# Single changes to a minibinder directed at RimM

## The target and its site

The target was the ribosome maturation factor RimM from a bacterium of the FCB group, a protein that assists assembly of the small ribosomal subunit. The sequence used may represent one domain of it.

Target sequence: MSEEPSDSDELIAIGQVGKPRGIHGEAFLKPLTDFPERFESIRDVTVEDPEGNRSVMRVERVRTYGSRLAVKFRGMNTPEAVSRMRGNRLMVSFEELHPLPEDTYYVFEVVGLKVVTEAGDRIGEVVDVLTFPANDVYVVDRDGDELLLPAARDLIEVDLEAEQVIVKNLEGLF

Starting binder sequence: MSPAEFFREVQKELRELLRLVRQGRPDAAFRRALRELRAEVVRRGPESPDSRYLLALIEALSVQ

Predicted starting complex, target first:
């Protein structure tokens, strides 16, 4: 039975090992993120089994076969070896995440940030992010009520160093 | 209706529409409701700061 570890906030699952591919130790990799380029720069990765045991493994390469990804770990040179890893998850720290495009943020980076006006007045806290093709929508808790804000760069600014979201020229709340 | 009251009423309607999106695929009635809501915001002044927020939210819900 898994515990509620406060330390799980430091690692993010980015993929899950599937069945073997070929005879040289590759396995299909199910991405758990929408950014497959994330895998091009991975060298060392934490691998977590279903029981929560973790070890660090070196990724030799990730390749695309049609619409699917396959991973090759150093030292896993046969289908039998990699088949024992089926179901394991590839985990990385926040520091190892690739930078996203400008004005794009992971959900975990934005949830929990305080929301303020340009003058510094507190509006509330981001409690959820809803993903849409045109703009994400931030769900803000304001004293128990929900406020929806569009993640549009001319209307809001995310400042991760200050741990806040700045709302520009929104007068209807006051 | 004051600008603040209008903003809050539109927010309330968008939250209701969002609940419907979360429960299933939007249909023609959902899209009609968004078009009507957009028209209402435009009628009250599309370039006001508050209206820009509301229109951006409507746009987000419209493209899926």

The site lay toward the target's C-terminus. Its strands presented a largely hydrophobic surface formed by L130, V137, L147, L148, L149 and P150, bordered by loops carrying F132, L155 and L173 and by the acidic D128, E146 and D154. The 64-residue helical binder met this surface mainly with its first and third helices.

Nothing here was measured experimentally: all structures and binding effects were computational predictions. Each variant carried one change to the binder and was compared with the running best, initially the starting design.

## L14F

Binder residue L14, in the first helix, only grazed target L148. With L14F, predicted binding went down. The phenylalanine packed against L148, but binder R52 lost its contact with target L155. The larger ring may have disturbed the arrangement of the helices, offsetting its closer contact.

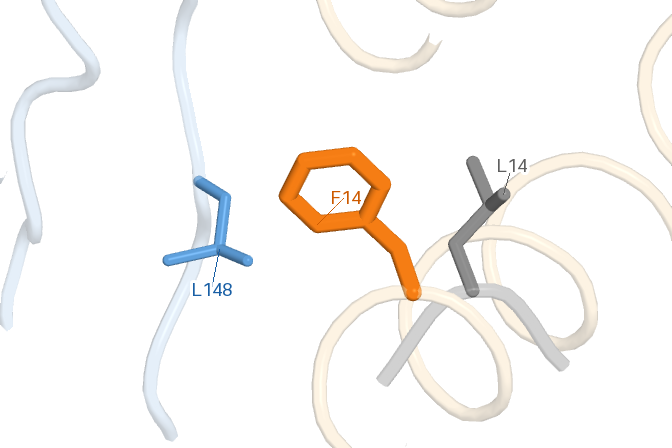
L14F beside target L148, with the old side chain in gray, the new one in orange and the target's residues in blue. Dashes in these pictures mark polar contacts in a single prediction; a bond that most other predictions lack is treated as absent in the text.

## A60Y

Binder A60, in the third helix, rested against target F132. The predicted effect of A60Y was much weaker binding. The variant could not be placed on the target with confidence, which suggested that the space beside the F132 loop admitted a methyl group but not a phenolic ring.

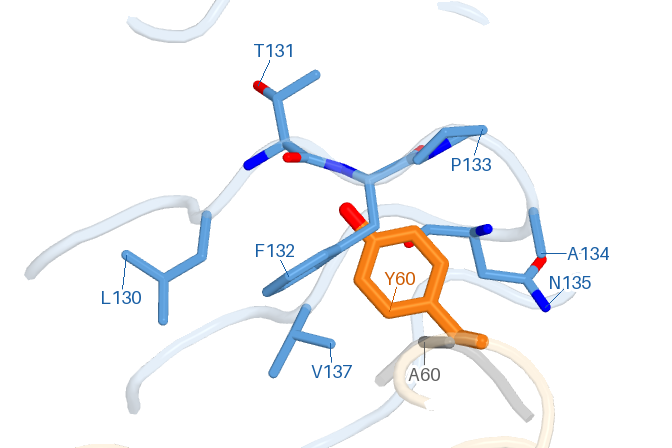
A60Y laid onto the earlier design's pose, near target L130, F132, P133, A134 and V137.

## D50K

Binder D50, early in the third helix, hydrogen-bonded to the backbone of target E171 and G172 and packed against E171. D50K was evaluated for its effect on binding, and the prediction was strongly unfavorable. No reliable pose emerged. Although lysine might seem to complement E171, its long, charged side chain probably fitted poorly so close to the loop.

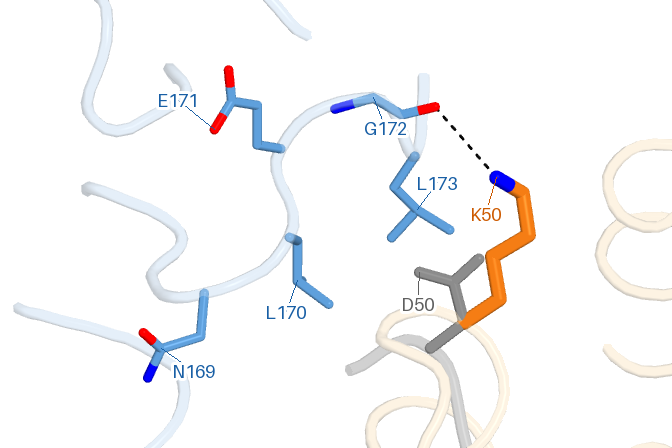
D50K beside the target loop from N169 to L173.

## L14T

This change placed threonine at binder L14, the marginal neighbor of target L148. In the predictions, the L14T variant looked like a large step backward, and its binding mode was uncertain. So small a contact could hardly explain this. Threonine is polar and a weaker helix former, and may have undermined the binder's own packing.

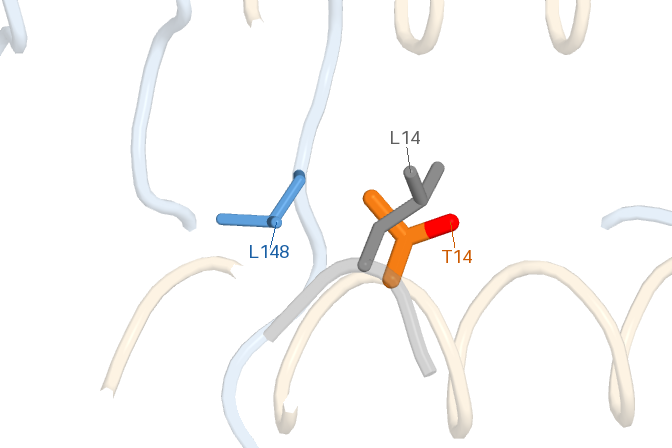
L14T and target L148.

## L61A

Binder L61, near the end of the third helix, packed against target F132. Modelling indicated that L61A greatly weakened the interface. No convincing complex was obtained, perhaps because the shorter side chain left a hydrophobic gap beside F132 and between the binder's helices.

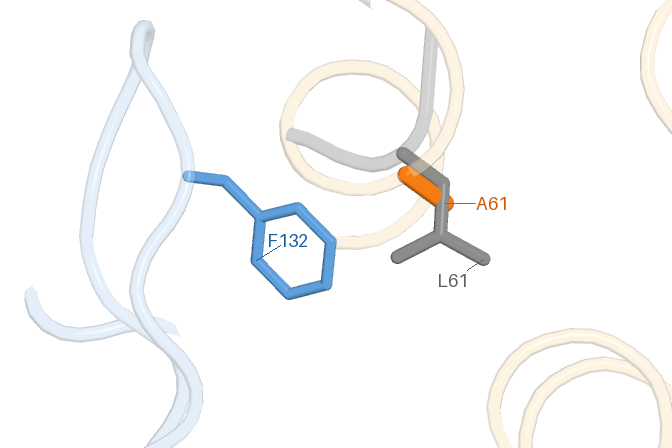
L61A and target F132.

## L61F

Phenylalanine was then substituted for the same binder leucine, next to target F132. With L61F, predicted binding stayed about level, and the change was not retained. The ring preserved the F132 contact. Elsewhere the binder gained contacts with target L173 and F174, while its L18 lost target F132 and L148 and its F7 lost target L170. Taken with L61A, this suggested a need for hydrophobic bulk, with some latitude in shape.

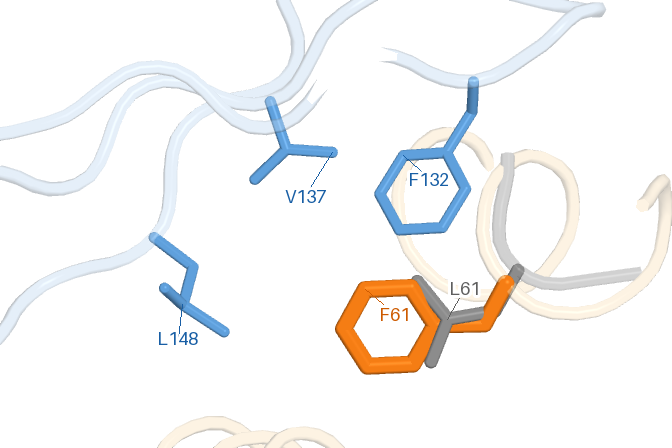
L61F with target F132, V137 and L148.

## Q11N

Binder Q11, in the first helix, packed against target L147 and L148 and hydrogen-bonded to the L148 backbone. The expected effect of Q11N was weaker binding. Asparagine kept these interactions, but contacts shifted along the target's C-terminal loop, where binder D50 lost its hold on E171. The shorter amide may have reached the strand only through a less favorable seating of the binder.

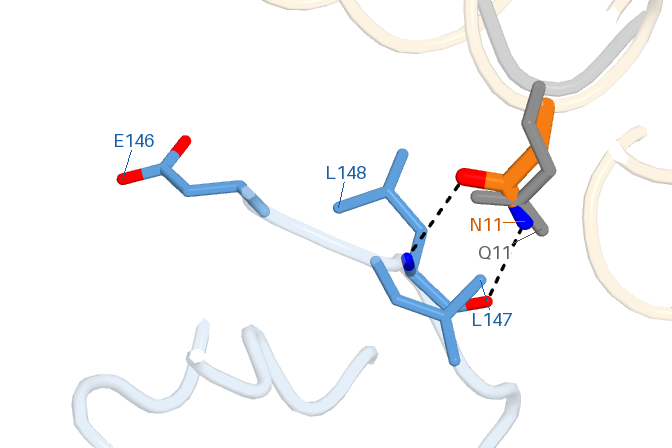
Q11N alongside target E146, L147 and L148.

## Q11I

Isoleucine next replaced binder Q11, the hydrogen-bonding partner of the target L148 backbone. The computed verdict on Q11I was strongly unfavorable. The new residue still touched L148, but the hydrogen bond and the L147 contact disappeared, and the pose shifted. A new salt bridge between binder R15 and target E146 did not compensate. The strand's exposed backbone apparently called for a polar partner.

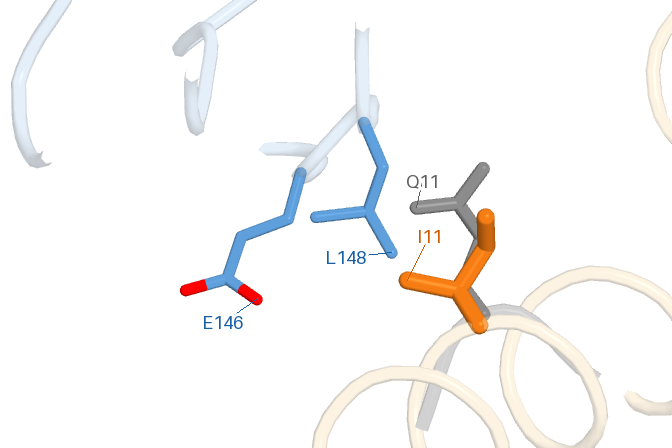
Q11I with target E146 and L148, the old binder laid onto the new pose.

## F7Y

Binder F7, in the first helix, sat among target L147, L170, G172 and L173. As modelled, the F7Y variant looked like a severe setback, with no dependable placement on the target. Tyrosine adds only a hydroxyl, but this leucine-lined pocket probably offered it neither room nor a hydrogen-bonding partner.

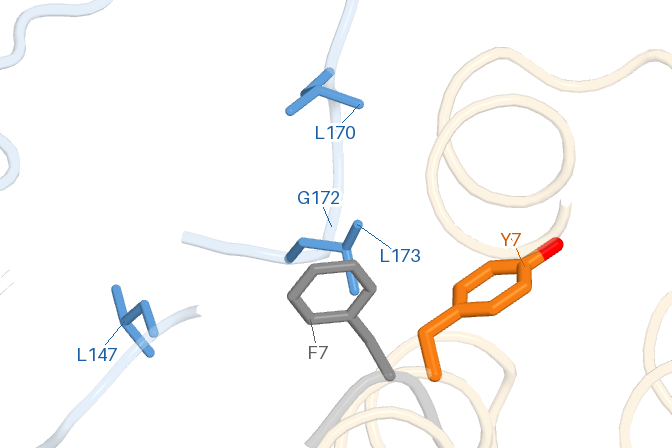
F7Y among target L147, L170, G172 and L173.

## D50A

Alanine was introduced at binder D50, which hydrogen-bonded to the backbone of target E171 and G172. Modelling indicated that D50A strengthened the interface, and the variant became the running best. The hydrogen bonds were lost, but A50 packed against target L173. Binder A4 also gained L173, and F7 exchanged target L170 for F174. Since lysine had fared badly, the benefit probably came from a small, uncharged side chain that let the hydrophobic loop settle against the binder.

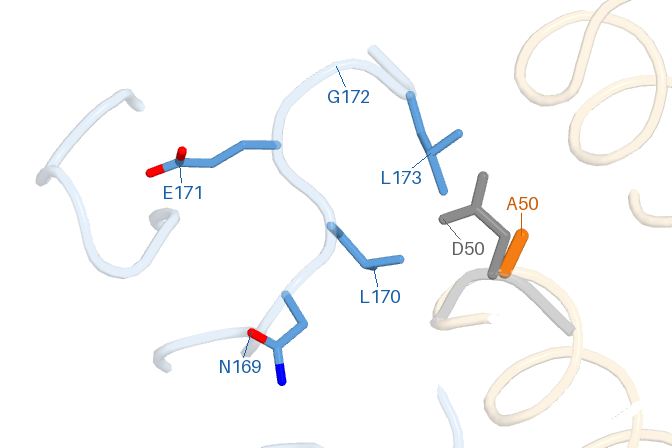
D50A beside target N169, L170, E171, G172 and L173.

## L14I

In the design now carrying D50A, isoleucine replaced binder L14, which lay just within reach of target L148. With L14I, predicted binding fell. The contact remained marginal, so the interface did not explain the loss. As phenylalanine and threonine had also been unfavorable, leucine's particular shape may have suited the binder's core.

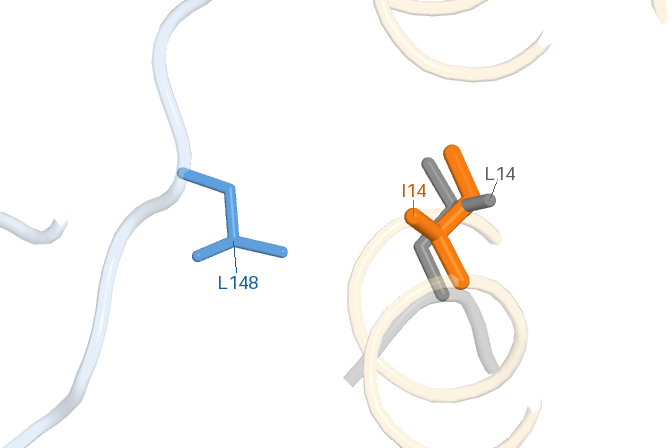
L14I and target L148.

## L57I

Binder L57, in the third helix, packed against target V137, L148, L149 and P150. The predicted effect of L57I was binding neither stronger nor weaker, and leucine was kept. Isoleucine retained L148 and P150 but lost V137 and L149, while binder L18 lost target F132. Hydrophobic cover of the center of this patch was apparently sufficient.

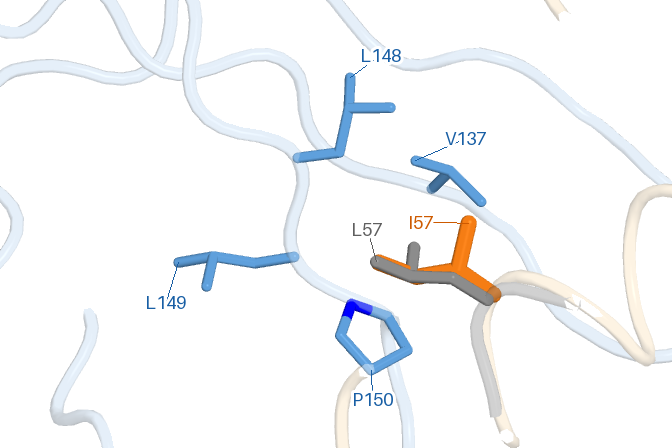
L57I over target V137, L148, L149 and P150.

## A56Y

Binder A56, in the third helix, lay against target P150. When A56Y was evaluated, the predicted effect on binding was unfavorable. Tyrosine kept P150, reached target A152, D154 and L155, and hydrogen-bonded to D154. However, binder F7 and Q11 both lost target L147, and binder A4 lost target L173. The ring may have won its local contacts by prying the first helix away.

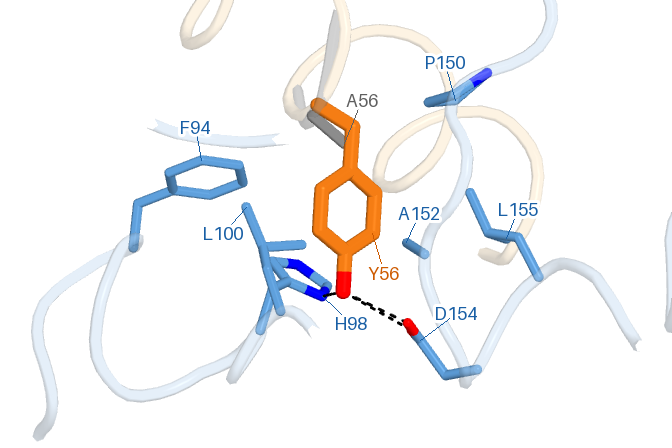
A56Y with target P150, A152, D154 and L155 among the residues drawn, the old binder laid onto the new pose.

## R52H

Binder R52, in the third helix, formed a salt bridge with target D154 and packed against L155. In the predictions, the R52H variant looked like a step backward. Histidine made no salt bridge and only brushed L155, plausibly because its short, mostly neutral ring could not follow the arginine's path.

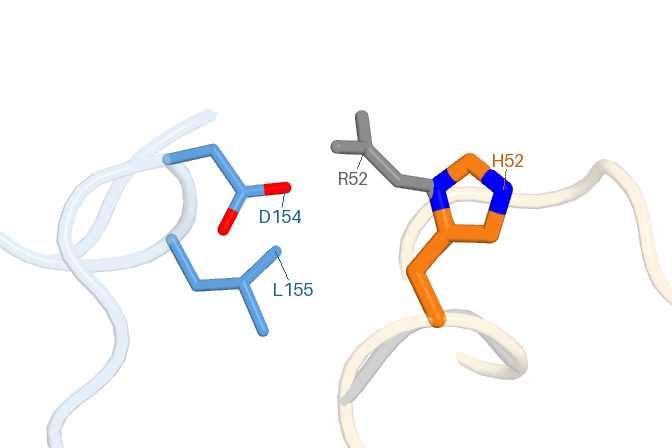
R52H near target D154 and L155.

## P3M

Binder P3, at the start of the first helix, made only glancing contact with target L173. Modelling indicated that P3M strengthened the interface, and this variant, which also carried D50A, became the running best. Methionine touched L173 just as lightly, so the contacts left the gain unexplained. An effect on the first helical turn was one possibility.

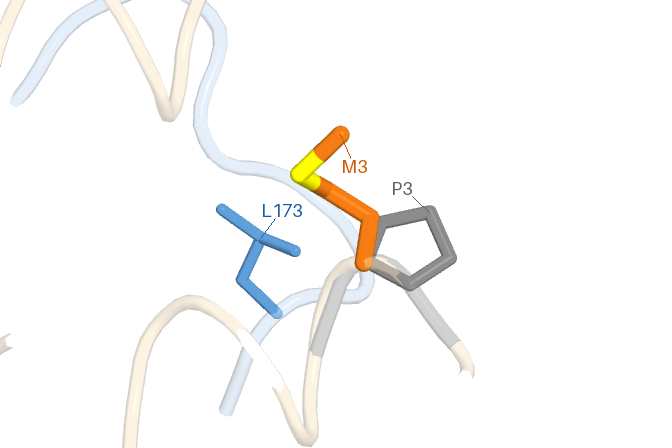
P3M and target L173.

## R52Y

With P3M and D50A in place, tyrosine replaced binder R52, the partner of target D154 and L155. Under R52Y, predicted binding declined. The salt bridge was lost and little contact with L155 remained. As with histidine, a rigid ring seemed a poor substitute for a flexible chain.

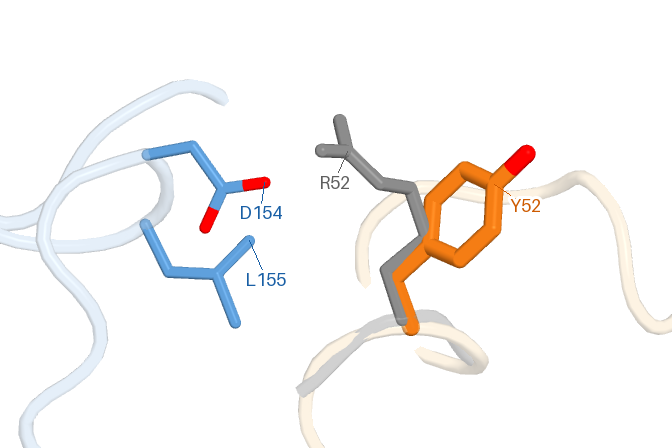
R52Y near target D154 and L155.

## R52Q

Glutamine was also examined at binder R52, opposite target D154 and L155. R52Q was expected to leave binding essentially unchanged and was not carried forward. It too gave up the salt bridge and most of the L155 contact, while binder Q64 gained target F132 and binder A4 lost target L173. Loss of the charge therefore seemed insufficient to explain the histidine and tyrosine results, and ring shape may have mattered more.

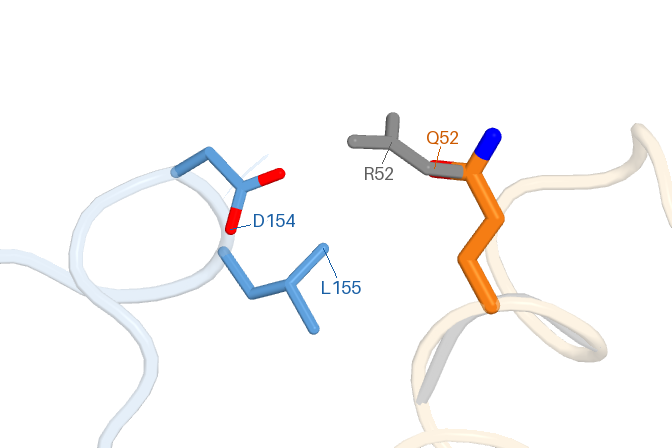
R52Q near target D154 and L155.

## V21I

Binder V21, late in the first helix, packed against target F132 in the running best. The computed verdict on V21I was neutral, and valine was retained. Isoleucine maintained the contact, and binder Q64 also came to touch F132. The additional carbon seemed to be accommodated without benefit.

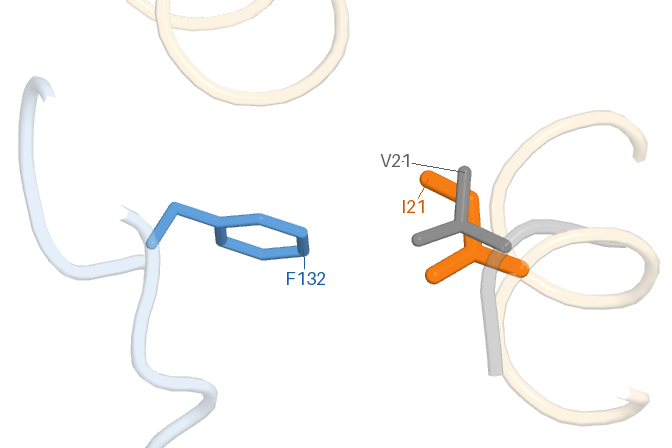
V21I and target F132.

## The resulting design

The overall best design combined P3M and D50A. It was predicted to bind far better than the starting design, and its interface was modelled with confidence.

Final binder sequence: MSMAEFFREVQKELRELLRLVRQGRPDAAFRRALRELRAEVVRRGPESPASRYLLALIEALSVQ

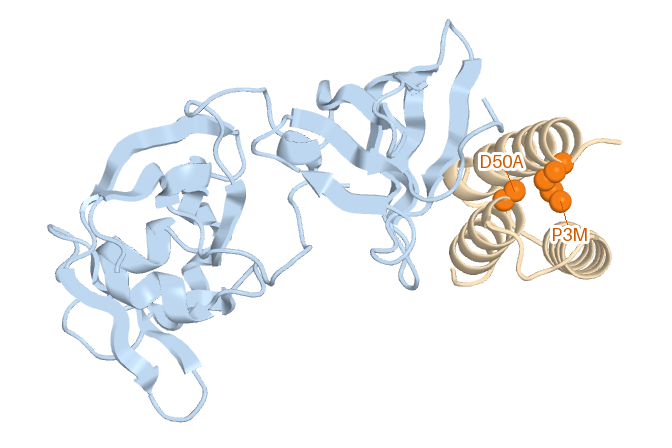
The whole final complex, with the target in pale blue, the binder in pale orange and the side chains that differ from the start as orange spheres.

## What the target asks of a binder

The predictions favored a close hydrophobic fit with well-placed polar anchoring. On the binder's first helix, they favored phenylalanine at position 7, against target L147, L173 and F174, and glutamine at 11, bonded to the target L148 backbone. Leucine was preferred at 14, probably for the binder's own packing, while valine or isoleucine served at 21. Methionine was preferred to proline at 3, for reasons that remained unclear.

On the third helix, the predictions favored alanine at 50, 56 and 60, facing target L173, P150 and F132 respectively. Position 57 accepted leucine or isoleucine, 61 leucine or phenylalanine, and 52 arginine or glutamine. Binder Y53, which spanned the target's L149, P150, L155 and L170 and bonded to its backbone, was a prominent part of the modelled interface, as were R15, L18 and R22. None of these was varied, so their importance was inferred from contacts alone.

The predictions argued most strongly against a hydroxyl on the ring at 7, isoleucine at 11, threonine at 14, lysine at 50, tyrosine at 60 and truncation at 61. They also disfavored a shorter amide at 11 and rings at 14, 52 and 56. Added contacts did not reliably improve predicted binding, which appeared to depend more on side chains that let both helices sit closely on the target.